Designing a nanobody against Cas2

An aspartate sits on a helix between two arginines, an acid in positively charged company. It belongs to the site studied here on the CRISPR-associated endoribonuclease Cas2 from the TACK group. All structures and binding outcomes below come from computer prediction, and none is measured.

Target sequence: MFSVFYLRTLVFYDLSDDKRRSRLRDHLRSYGLRRIQYSGFIGDINPHDRHLLAIEVRKFIREERESVYIVPLCNRCVRLCKIISAKPVSIVEESEVEVV

Starting nanobody: QVQLQESGGGLVQPGGSLRLSCTASESIIRVFIMGWYRQISGKERELVARIYFRNSNTDYSDSVKGRFTITRDNTKNTVYLQMNSLKRGDTAVYYCNAQAFLSDDYLEIWGQGTQVTVSS

The predicted pose of the binder on its target:
């Protein structure tokens, strides 16, 4: 019997400081989450890691209006989700724009 | 107070190899990323390689991929950068970097830098 249960998880944040945002992004990547837009990440994480992440992201919040949202999705909800965008996210986030 | 100790730099001919090491002090409680950045003279500091302690995943810059390998020693809070097939363009000051939590604080720690010179 498998006891570890991964859920697709969205992480959104609103931090006012550029350096703290960059460091939070690195921290999210350490959990295997990938960026899907400026302040949003997605990936599959287990309940233990989701709990630890929730504790750890508090250390990036410094101002009253700043926040981090961690939103796990069940499999049914994942199938219902839609992403509407003009341009797909690439492995290199500024890939073809960066062919400068 | 966390401090980083770097070693292993020096002078080497093109095609040669060097191994850098970086050790975090015993006061580090939870390191989650360690790696190296480099500063080529006249340029901004750039990522070379880093390793994520949680899952051992690695990131490499395109300019070093396939030539450099980052590894860690969990028992000593130490990371190593094996630099093979060195080129003149690899000449730079290499800085160890660590991202960690200490108590309630997020810390980004930089080493003092070690010179790597690739010269004919």
């Amino acid at each position: 019997m498998f006891s570890v249960f991964y859920l697709r998880t969205l992480v959104f944040y609103d931090l006012s400081d550029d350096k703290r945002r960059s460091r939070l992004r690195d921290h999210l990547r350490s959990y295997g989450l990938r960026r899907i837009q400026y302040s949003g990440f997605i990936g599959d994480i287990n309940p233990h890691d989701r709990h630890l992440l929730a504790i750890e992201v508090r250390k990036f919040i410094r101002e009253e209006r700043e926040s981090v949202y961690i939103v796990p999705l069940c499999n049914r909800c994942v199938r219902l989700c839609k992403i509407i965008s003009a341009k797909p996210v690439s492995i290199v986030e500024e890939s073809e724009v960066e062919v400068v | 107070q966390v401090q980083l100790q770097e070693s292993g730099g020096g002078l080497v001919q093109p095609g040669g190899s060097l191994r850098l090491s970086c050790t975090a002090s015993e006061s580090i409680i939870r390191v989650f990323i360690m790696g190296w950045y480099r500063q080529i003279s006249g340029k901004e500091r750039e990522l070379v390689a880093r390793i994520y302690f949680r899952n051992s995943n690695t990131d490499y810059s395109d300019s070093v991929k396939g030539r450099f390998t980052i590894t860690r020693d969990n028992t000593k809070n130490t990371v190593y950068l094996q630099m093979n097939s060195l080129k003149r363009g690899d000449t730079a000051v290499y800085y160890c970097n660590a991202q960690a939590f200490l108590s309630d604080d997020y810390l980004e720690i930089w080493g003092q830098g070690t010179q790597v010179t690739v010269s004919s």

Numbering runs sequentially along each chain and follows no antibody scheme. The aspartate is the target's Asp26, flanked by Arg23 and Arg29. Every mutation is made in the binder, and each design is built on and compared with the running best, initially the starting nanobody.

1. What follows from tyrosine 52 to leucine in CDR2, with phenylalanine 101 to histidine in CDR3? Prediction: The pair is strongly disfavored by the calculation. In the running best, Tyr52 rests against the target's Arg29 and Ser30, and Phe101 lies among its His27, Glu56, Lys59 and Phe60. The variant cannot be placed reliably. Losing one ring and making the other more polar may both matter.

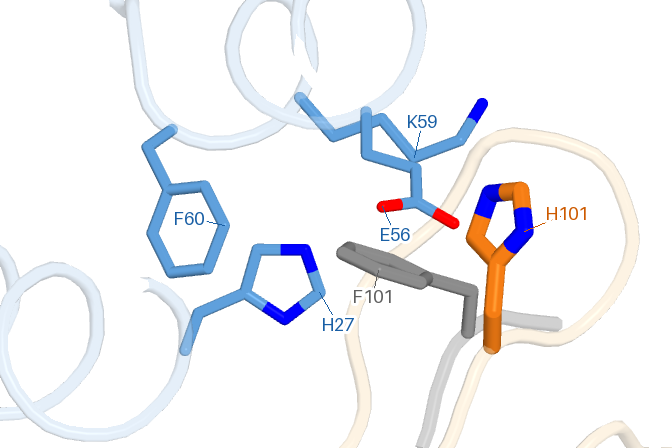
Phenylalanine 101 to histidine, overlaid on the earlier pose, with the old side chain gray, the new one orange and the target's His27, Glu56, Lys59 and Phe60 blue. Dashes in these pictures mark polar contacts in a single prediction; the text follows the consensus of the predictions, so the two can differ.

2. How do glutamine 99 to arginine and glutamate 108 to tryptophan, both in CDR3, fare? Prediction: Together they are expected to hurt. Gln99 hydrogen-bonds to the target's Asp26, and Glu108 forms a salt bridge with its Arg23. No dependable pose emerges, but adding positive charge and removing an acid plausibly suits this basic helix poorly.

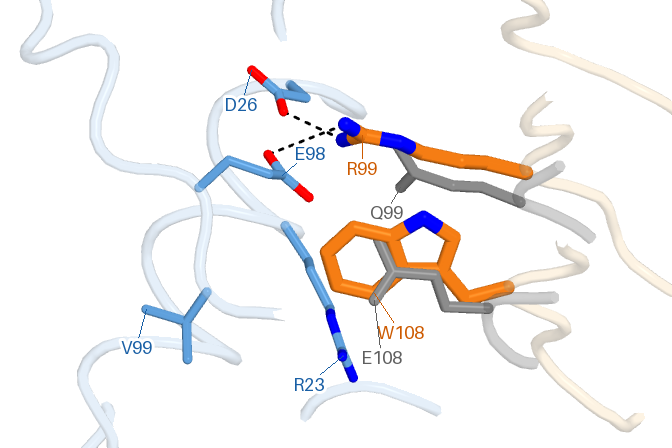
Glutamine 99 to arginine and glutamate 108 to tryptophan, with the target's Arg23 and Asp26.

3. What about phenylalanine 101 to tryptophan with serine 103 to glutamate? Prediction: The calculation disfavors them. Ser103 hydrogen-bonds through its backbone to the target's Lys59, so it need not be well aimed for a salt bridge. Tryptophan may crowd the space that Phe101 fills, though the pose is too uncertain to tell.

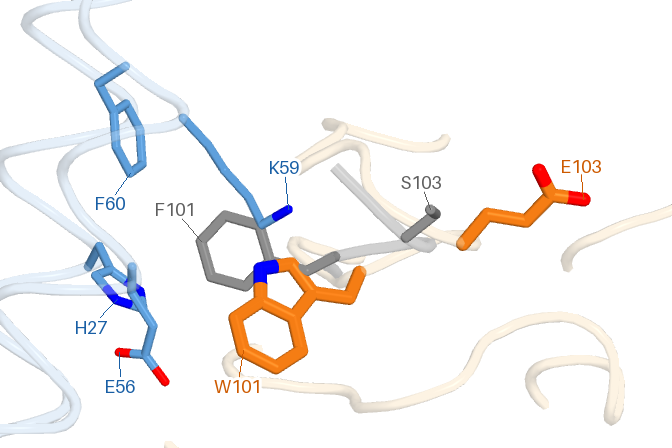
Phenylalanine 101 to tryptophan and serine 103 to glutamate, with the target's His27, Glu56, Lys59 and Phe60.

4. Where do tyrosine 52 to threonine and phenylalanine 101 to proline lead? Prediction: They are expected to hurt badly. Both rings lying against the target give way to small side chains, and proline also constrains the CDR3 backbone. Lost packing is a likely cause, although the model settles on no clear arrangement.

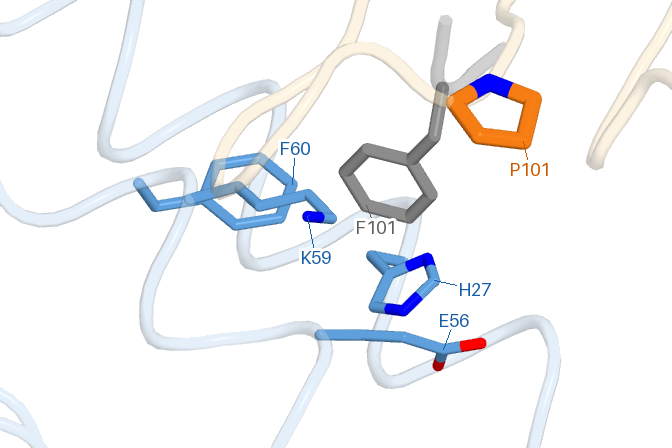
Phenylalanine 101 to proline, overlaid on the earlier pose, with the target's His27, Glu56, Lys59 and Phe60.

5. And if tyrosine 52 to threonine comes with tyrosine 106 to phenylalanine? Prediction: This design is disfavored by the calculation. Tyr106 in CDR3 leans on the target's Arg23 and Phe60, and phenylalanine keeps its ring. That makes the threonine the likelier culprit, but the mutations are not separated and the pose is unreliable.

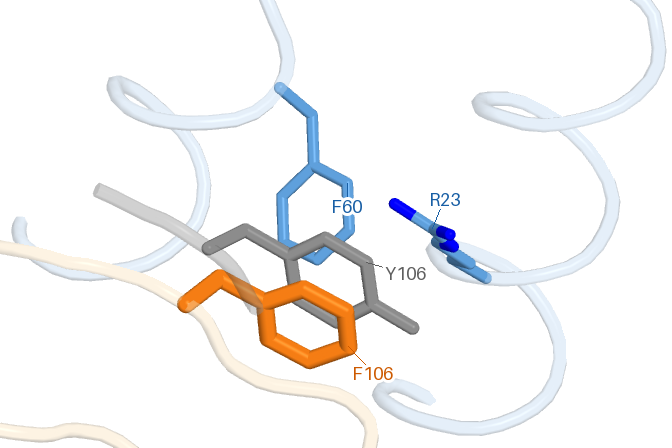
Tyrosine 106 to phenylalanine, with the target's Arg23 and Phe60.

6. What do arginine 50 to tyrosine and arginine 54 to proline do in CDR2? Prediction: A large penalty is expected. Arg50 pairs with the target's Asp26, despite the like charge of its Arg29 nearby, and Arg54 pairs with its Asp49. Neither replacement can form a salt bridge, which may be why no convincing pose appears.

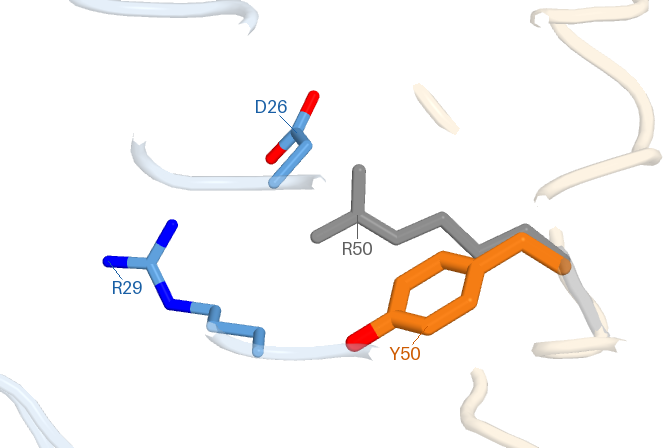
Arginine 50 to tyrosine, overlaid on the earlier pose, with the target's Asp26 and Arg29.

7. How does phenylalanine 32 to leucine in CDR1 combine with tyrosine 52 to isoleucine? Prediction: The combination is expected to hurt. The binder's Phe32 lies against the target's His27, and its Tyr52 against Arg29 and Ser30. Both replacements are hydrophobic, so flat shape may be what is missing, though the new contacts are uncertain.

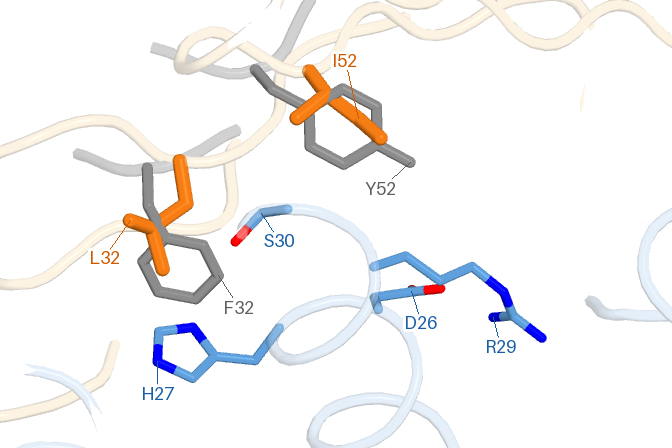
Phenylalanine 32 to leucine and tyrosine 52 to isoleucine, with the target's Asp26, His27, Arg29 and Ser30.

8. What comes of arginine 54 to serine alone? Prediction: The calculation strongly disfavors it. Arg54 runs along the target's Ser30 and Tyr31, hydrogen-bonds to that tyrosine and reaches Asp49 with its charge. The variant has no trustworthy pose, presumably because serine offers neither length nor charge. Here the cost belongs to one position.

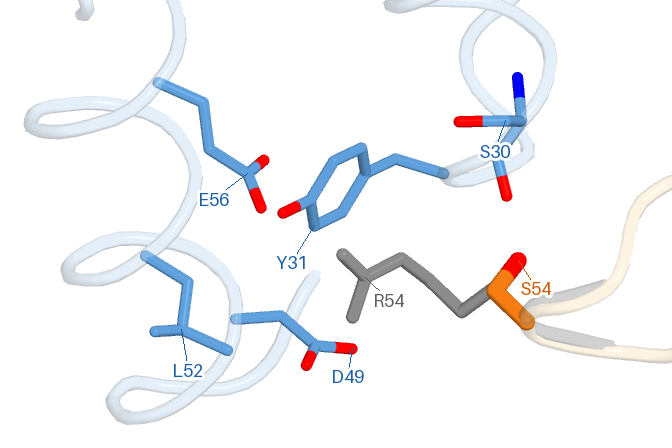
Arginine 54 to serine, overlaid on the earlier pose, with the target's Ser30, Tyr31 and Asp49.

9. What happens with tyrosine 52 to phenylalanine and asparagine 55 to isoleucine? Prediction: The pair is strongly favored by the calculation and becomes the running best. Phe52 keeps the ring against the target's Arg29 and Ser30. Where Asn55 only grazes the target's Ser30 and Gly32, Ile55 settles onto that glycine. The binder's Phe32 also gains the target's Ser30, and its Asp59 forms a salt bridge with Arg29. A less polar CDR2 may seat more closely, but neither mutation can claim sole credit.

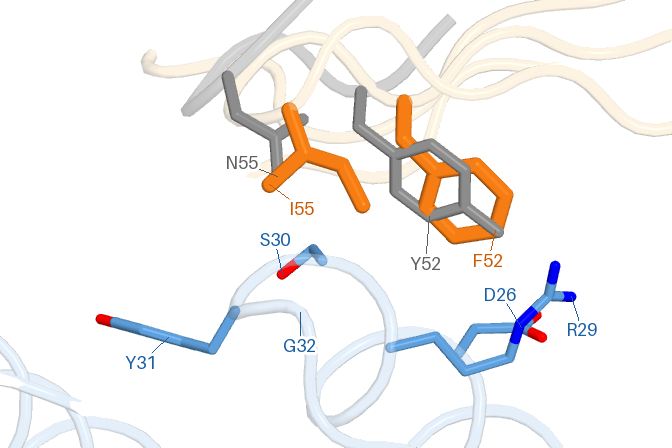
Tyrosine 52 to phenylalanine and asparagine 55 to isoleucine, with the target's Arg29, Ser30 and Gly32.

10. What of phenylalanine 32 to asparagine with tyrosine 106 to methionine? Prediction: They are expected to hurt greatly. Asn32 trades packing for hydrogen bonds to the target's His27 and Ser30. Met106 keeps the target's Phe60 but loses its Arg23. The binder's Phe101 leaves the target's Lys59, while its Phe52 gains Asp26. The new contacts apparently cannot replace the rings.

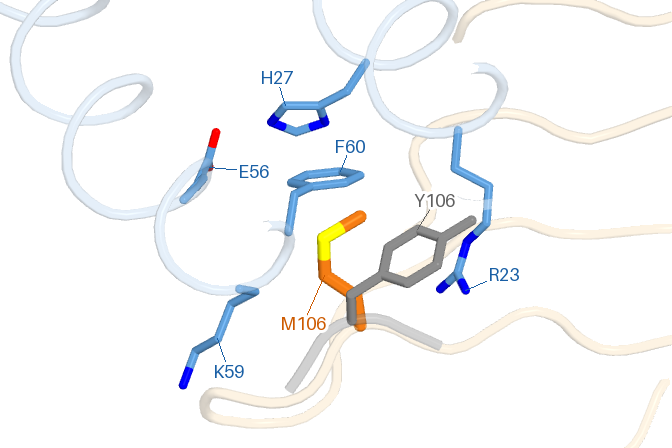
Tyrosine 106 to methionine, with the target's Arg23 and Phe60.

11. How does phenylalanine 32 to tyrosine compare? Prediction: It is expected to help, and it joins the running best. The ring stays on the target's His27 and Ser30, now also meets its Tyr31, and hydrogen-bonds to its Glu56. The gain probably comes from adding a polar contact without giving up packing.

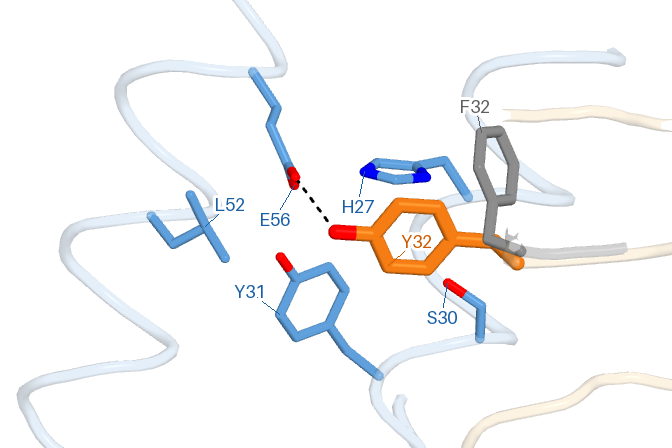
Phenylalanine 32 to tyrosine, with the target's His27, Ser30, Tyr31 and Glu56.

12. What does aspartate 105 to histidine do in CDR3? Prediction: The calculation disfavors it. In the running best, Asp105 forms a salt bridge with the target's Lys59, which histidine merely brushes. Losing the negative charge is the simplest explanation.

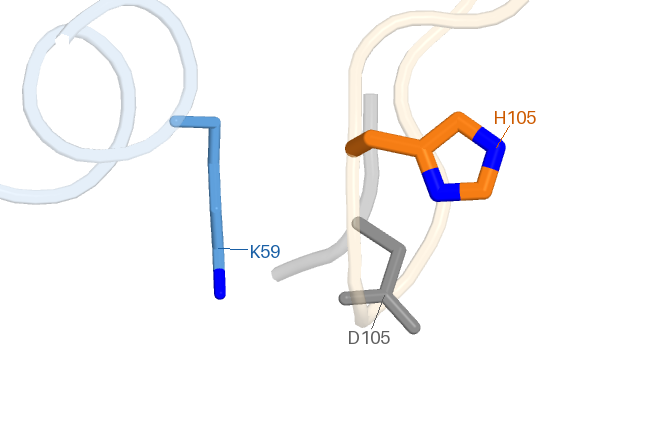
Aspartate 105 to histidine, with the target's Lys59.

13. What follows from tyrosine 106 to glutamine? Prediction: It is expected to hurt severely. Gln106 still touches the target's Arg23 and Phe60 and even hydrogen-bonds to the arginine. Yet the binder's Asp105 and Glu108 lose their salt bridges, and its Tyr32 leaves the target's Ser30, which Ile55 picks up. The tyrosine may therefore help position the surrounding loop.

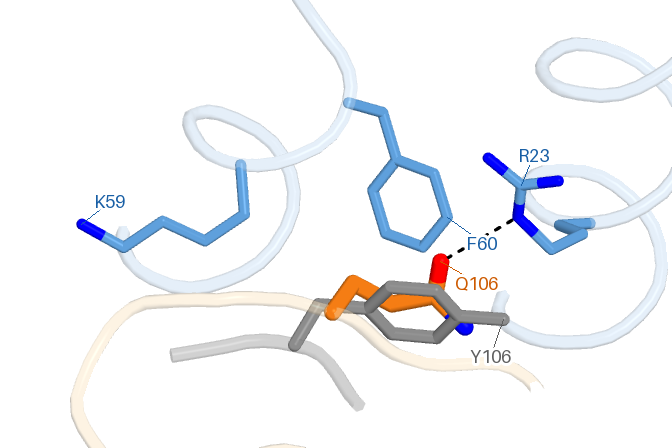
Tyrosine 106 to glutamine, with the target's Arg23, Lys59 and Phe60.

14. How do arginine 54 to methionine and phenylalanine 101 to lysine fare? Prediction: Together they are heavily disfavored by the calculation. Met54 preserves packing on the target's Ser30 and Tyr31 but cannot pair with its Asp49. Lys101 finds no lasting contact where the ring sits snugly. The binder's Arg30 and Glu108 also lose salt bridges, to the target's Glu56 and Arg23 respectively, suggesting wider loosening.

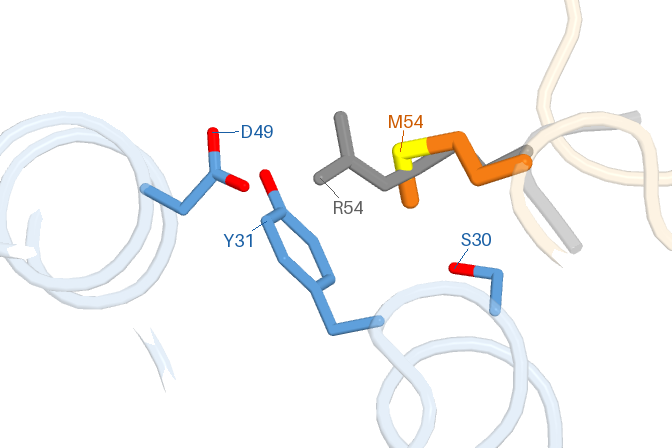
Arginine 54 to methionine, with the target's Ser30, Tyr31 and Asp49.

15. What about aspartate 59 to alanine with aspartate 105 to asparagine? Prediction: This design is expected to hurt substantially. The binder's Asp59 pairs with the target's Arg29, and its Asp105 with the target's Lys59. Both charges disappear, a plausible reason why the complex can no longer be modelled with confidence.

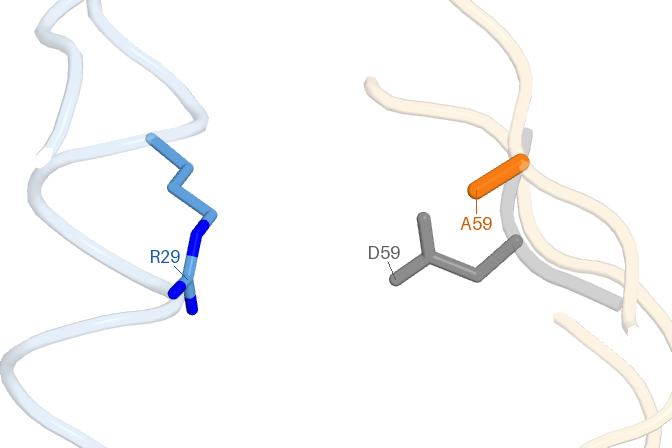
Aspartate 59 to alanine, with the target's Arg29.

16. Where do valine 31 to isoleucine in CDR1 and asparagine 57 to glutamine in CDR2 lead? Prediction: The calculation favors them, and both enter the running best. Neither original residue touches the target consistently, nor does Ile31, and the longer Gln57 only skims the target's Arg29. These contacts do not explain the gain.

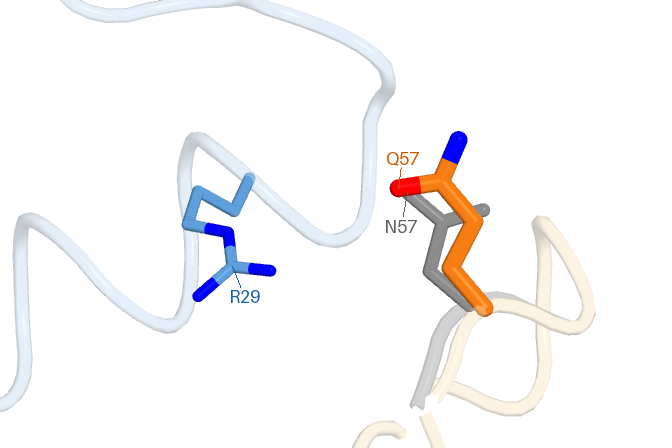
Asparagine 57 to glutamine, with the target's Arg29.

17. What comes of phenylalanine 101 to asparagine with aspartate 104 to arginine? Prediction: The pair is strongly disfavored by the calculation. Asp104 lightly touches the target's Ile55 and Lys59, so arginine could bring like charges together, while asparagine removes the ring beside the target's His27 and Phe60. With no reliable pose, both reasons remain inferences.

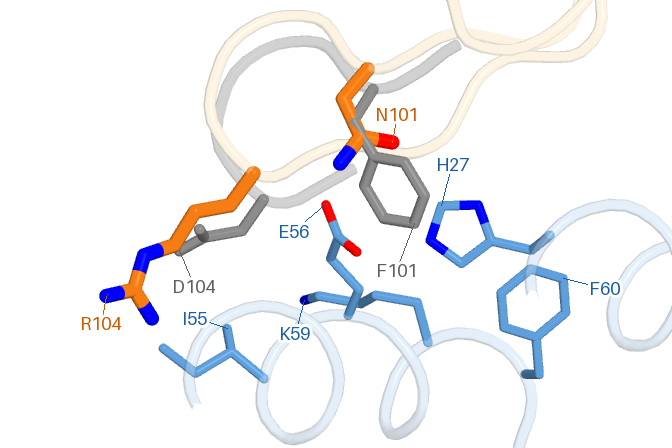
Phenylalanine 101 to asparagine and aspartate 104 to arginine, overlaid on the earlier pose, with the target's His27, Ile55, Glu56, Lys59 and Phe60.

The overall best is design 16, carrying Ile31, Tyr32, Phe52, Ile55 and Gln57. The calculation strongly favors it over the starting nanobody and models its interface confidently.

Final nanobody: QVQLQESGGGLVQPGGSLRLSCTASESIIRIYIMGWYRQISGKERELVARIFFRISQTDYSDSVKGRFTITRDNTKNTVYLQMNSLKRGDTAVYYCNAQAFLSDDYLEIWGQGTQVTVSS

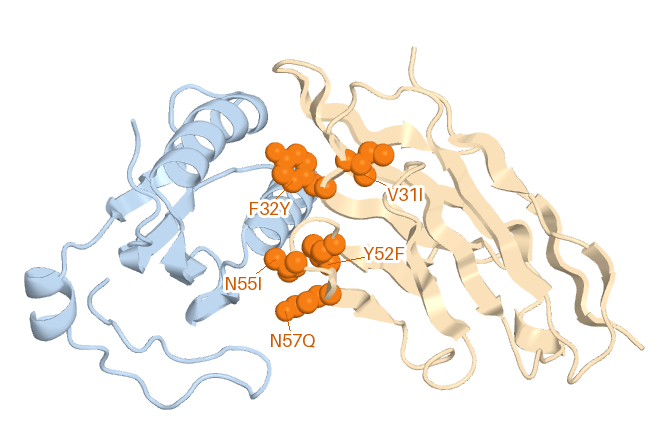
The final complex, with the target pale blue, the binder pale orange and side chains that differ from the start as orange spheres.

What does this target want? The predictions favor aromatic rings on its helices: the binder's Tyr32 on His27 with a hydrogen bond to Glu56, Phe52 on Arg29 and Ser30, Phe101 between His27 and Phe60, and Tyr106 on Arg23 and Phe60. Isoleucine at binder position 55 is favored together with Phe52.

They also favor matched charges. The binder's Arg50 and Arg54 meet the target's Asp26 and Asp49, with Gln99 also hydrogen-bonding to Asp26. The binder's acids Asp59, Asp105 and Glu108 meet, in turn, the target's Arg29, its Lys59, and its Lys19 and Arg23.

The calculation argues against removing these charges or trading rings for aliphatic or small polar side chains, even when a hydrogen bond is gained. Single mutations support this at binder positions 54, 105 and 106. Elsewhere the warning rests on paired mutations, including at position 101, where every design that replaces phenylalanine is disfavored.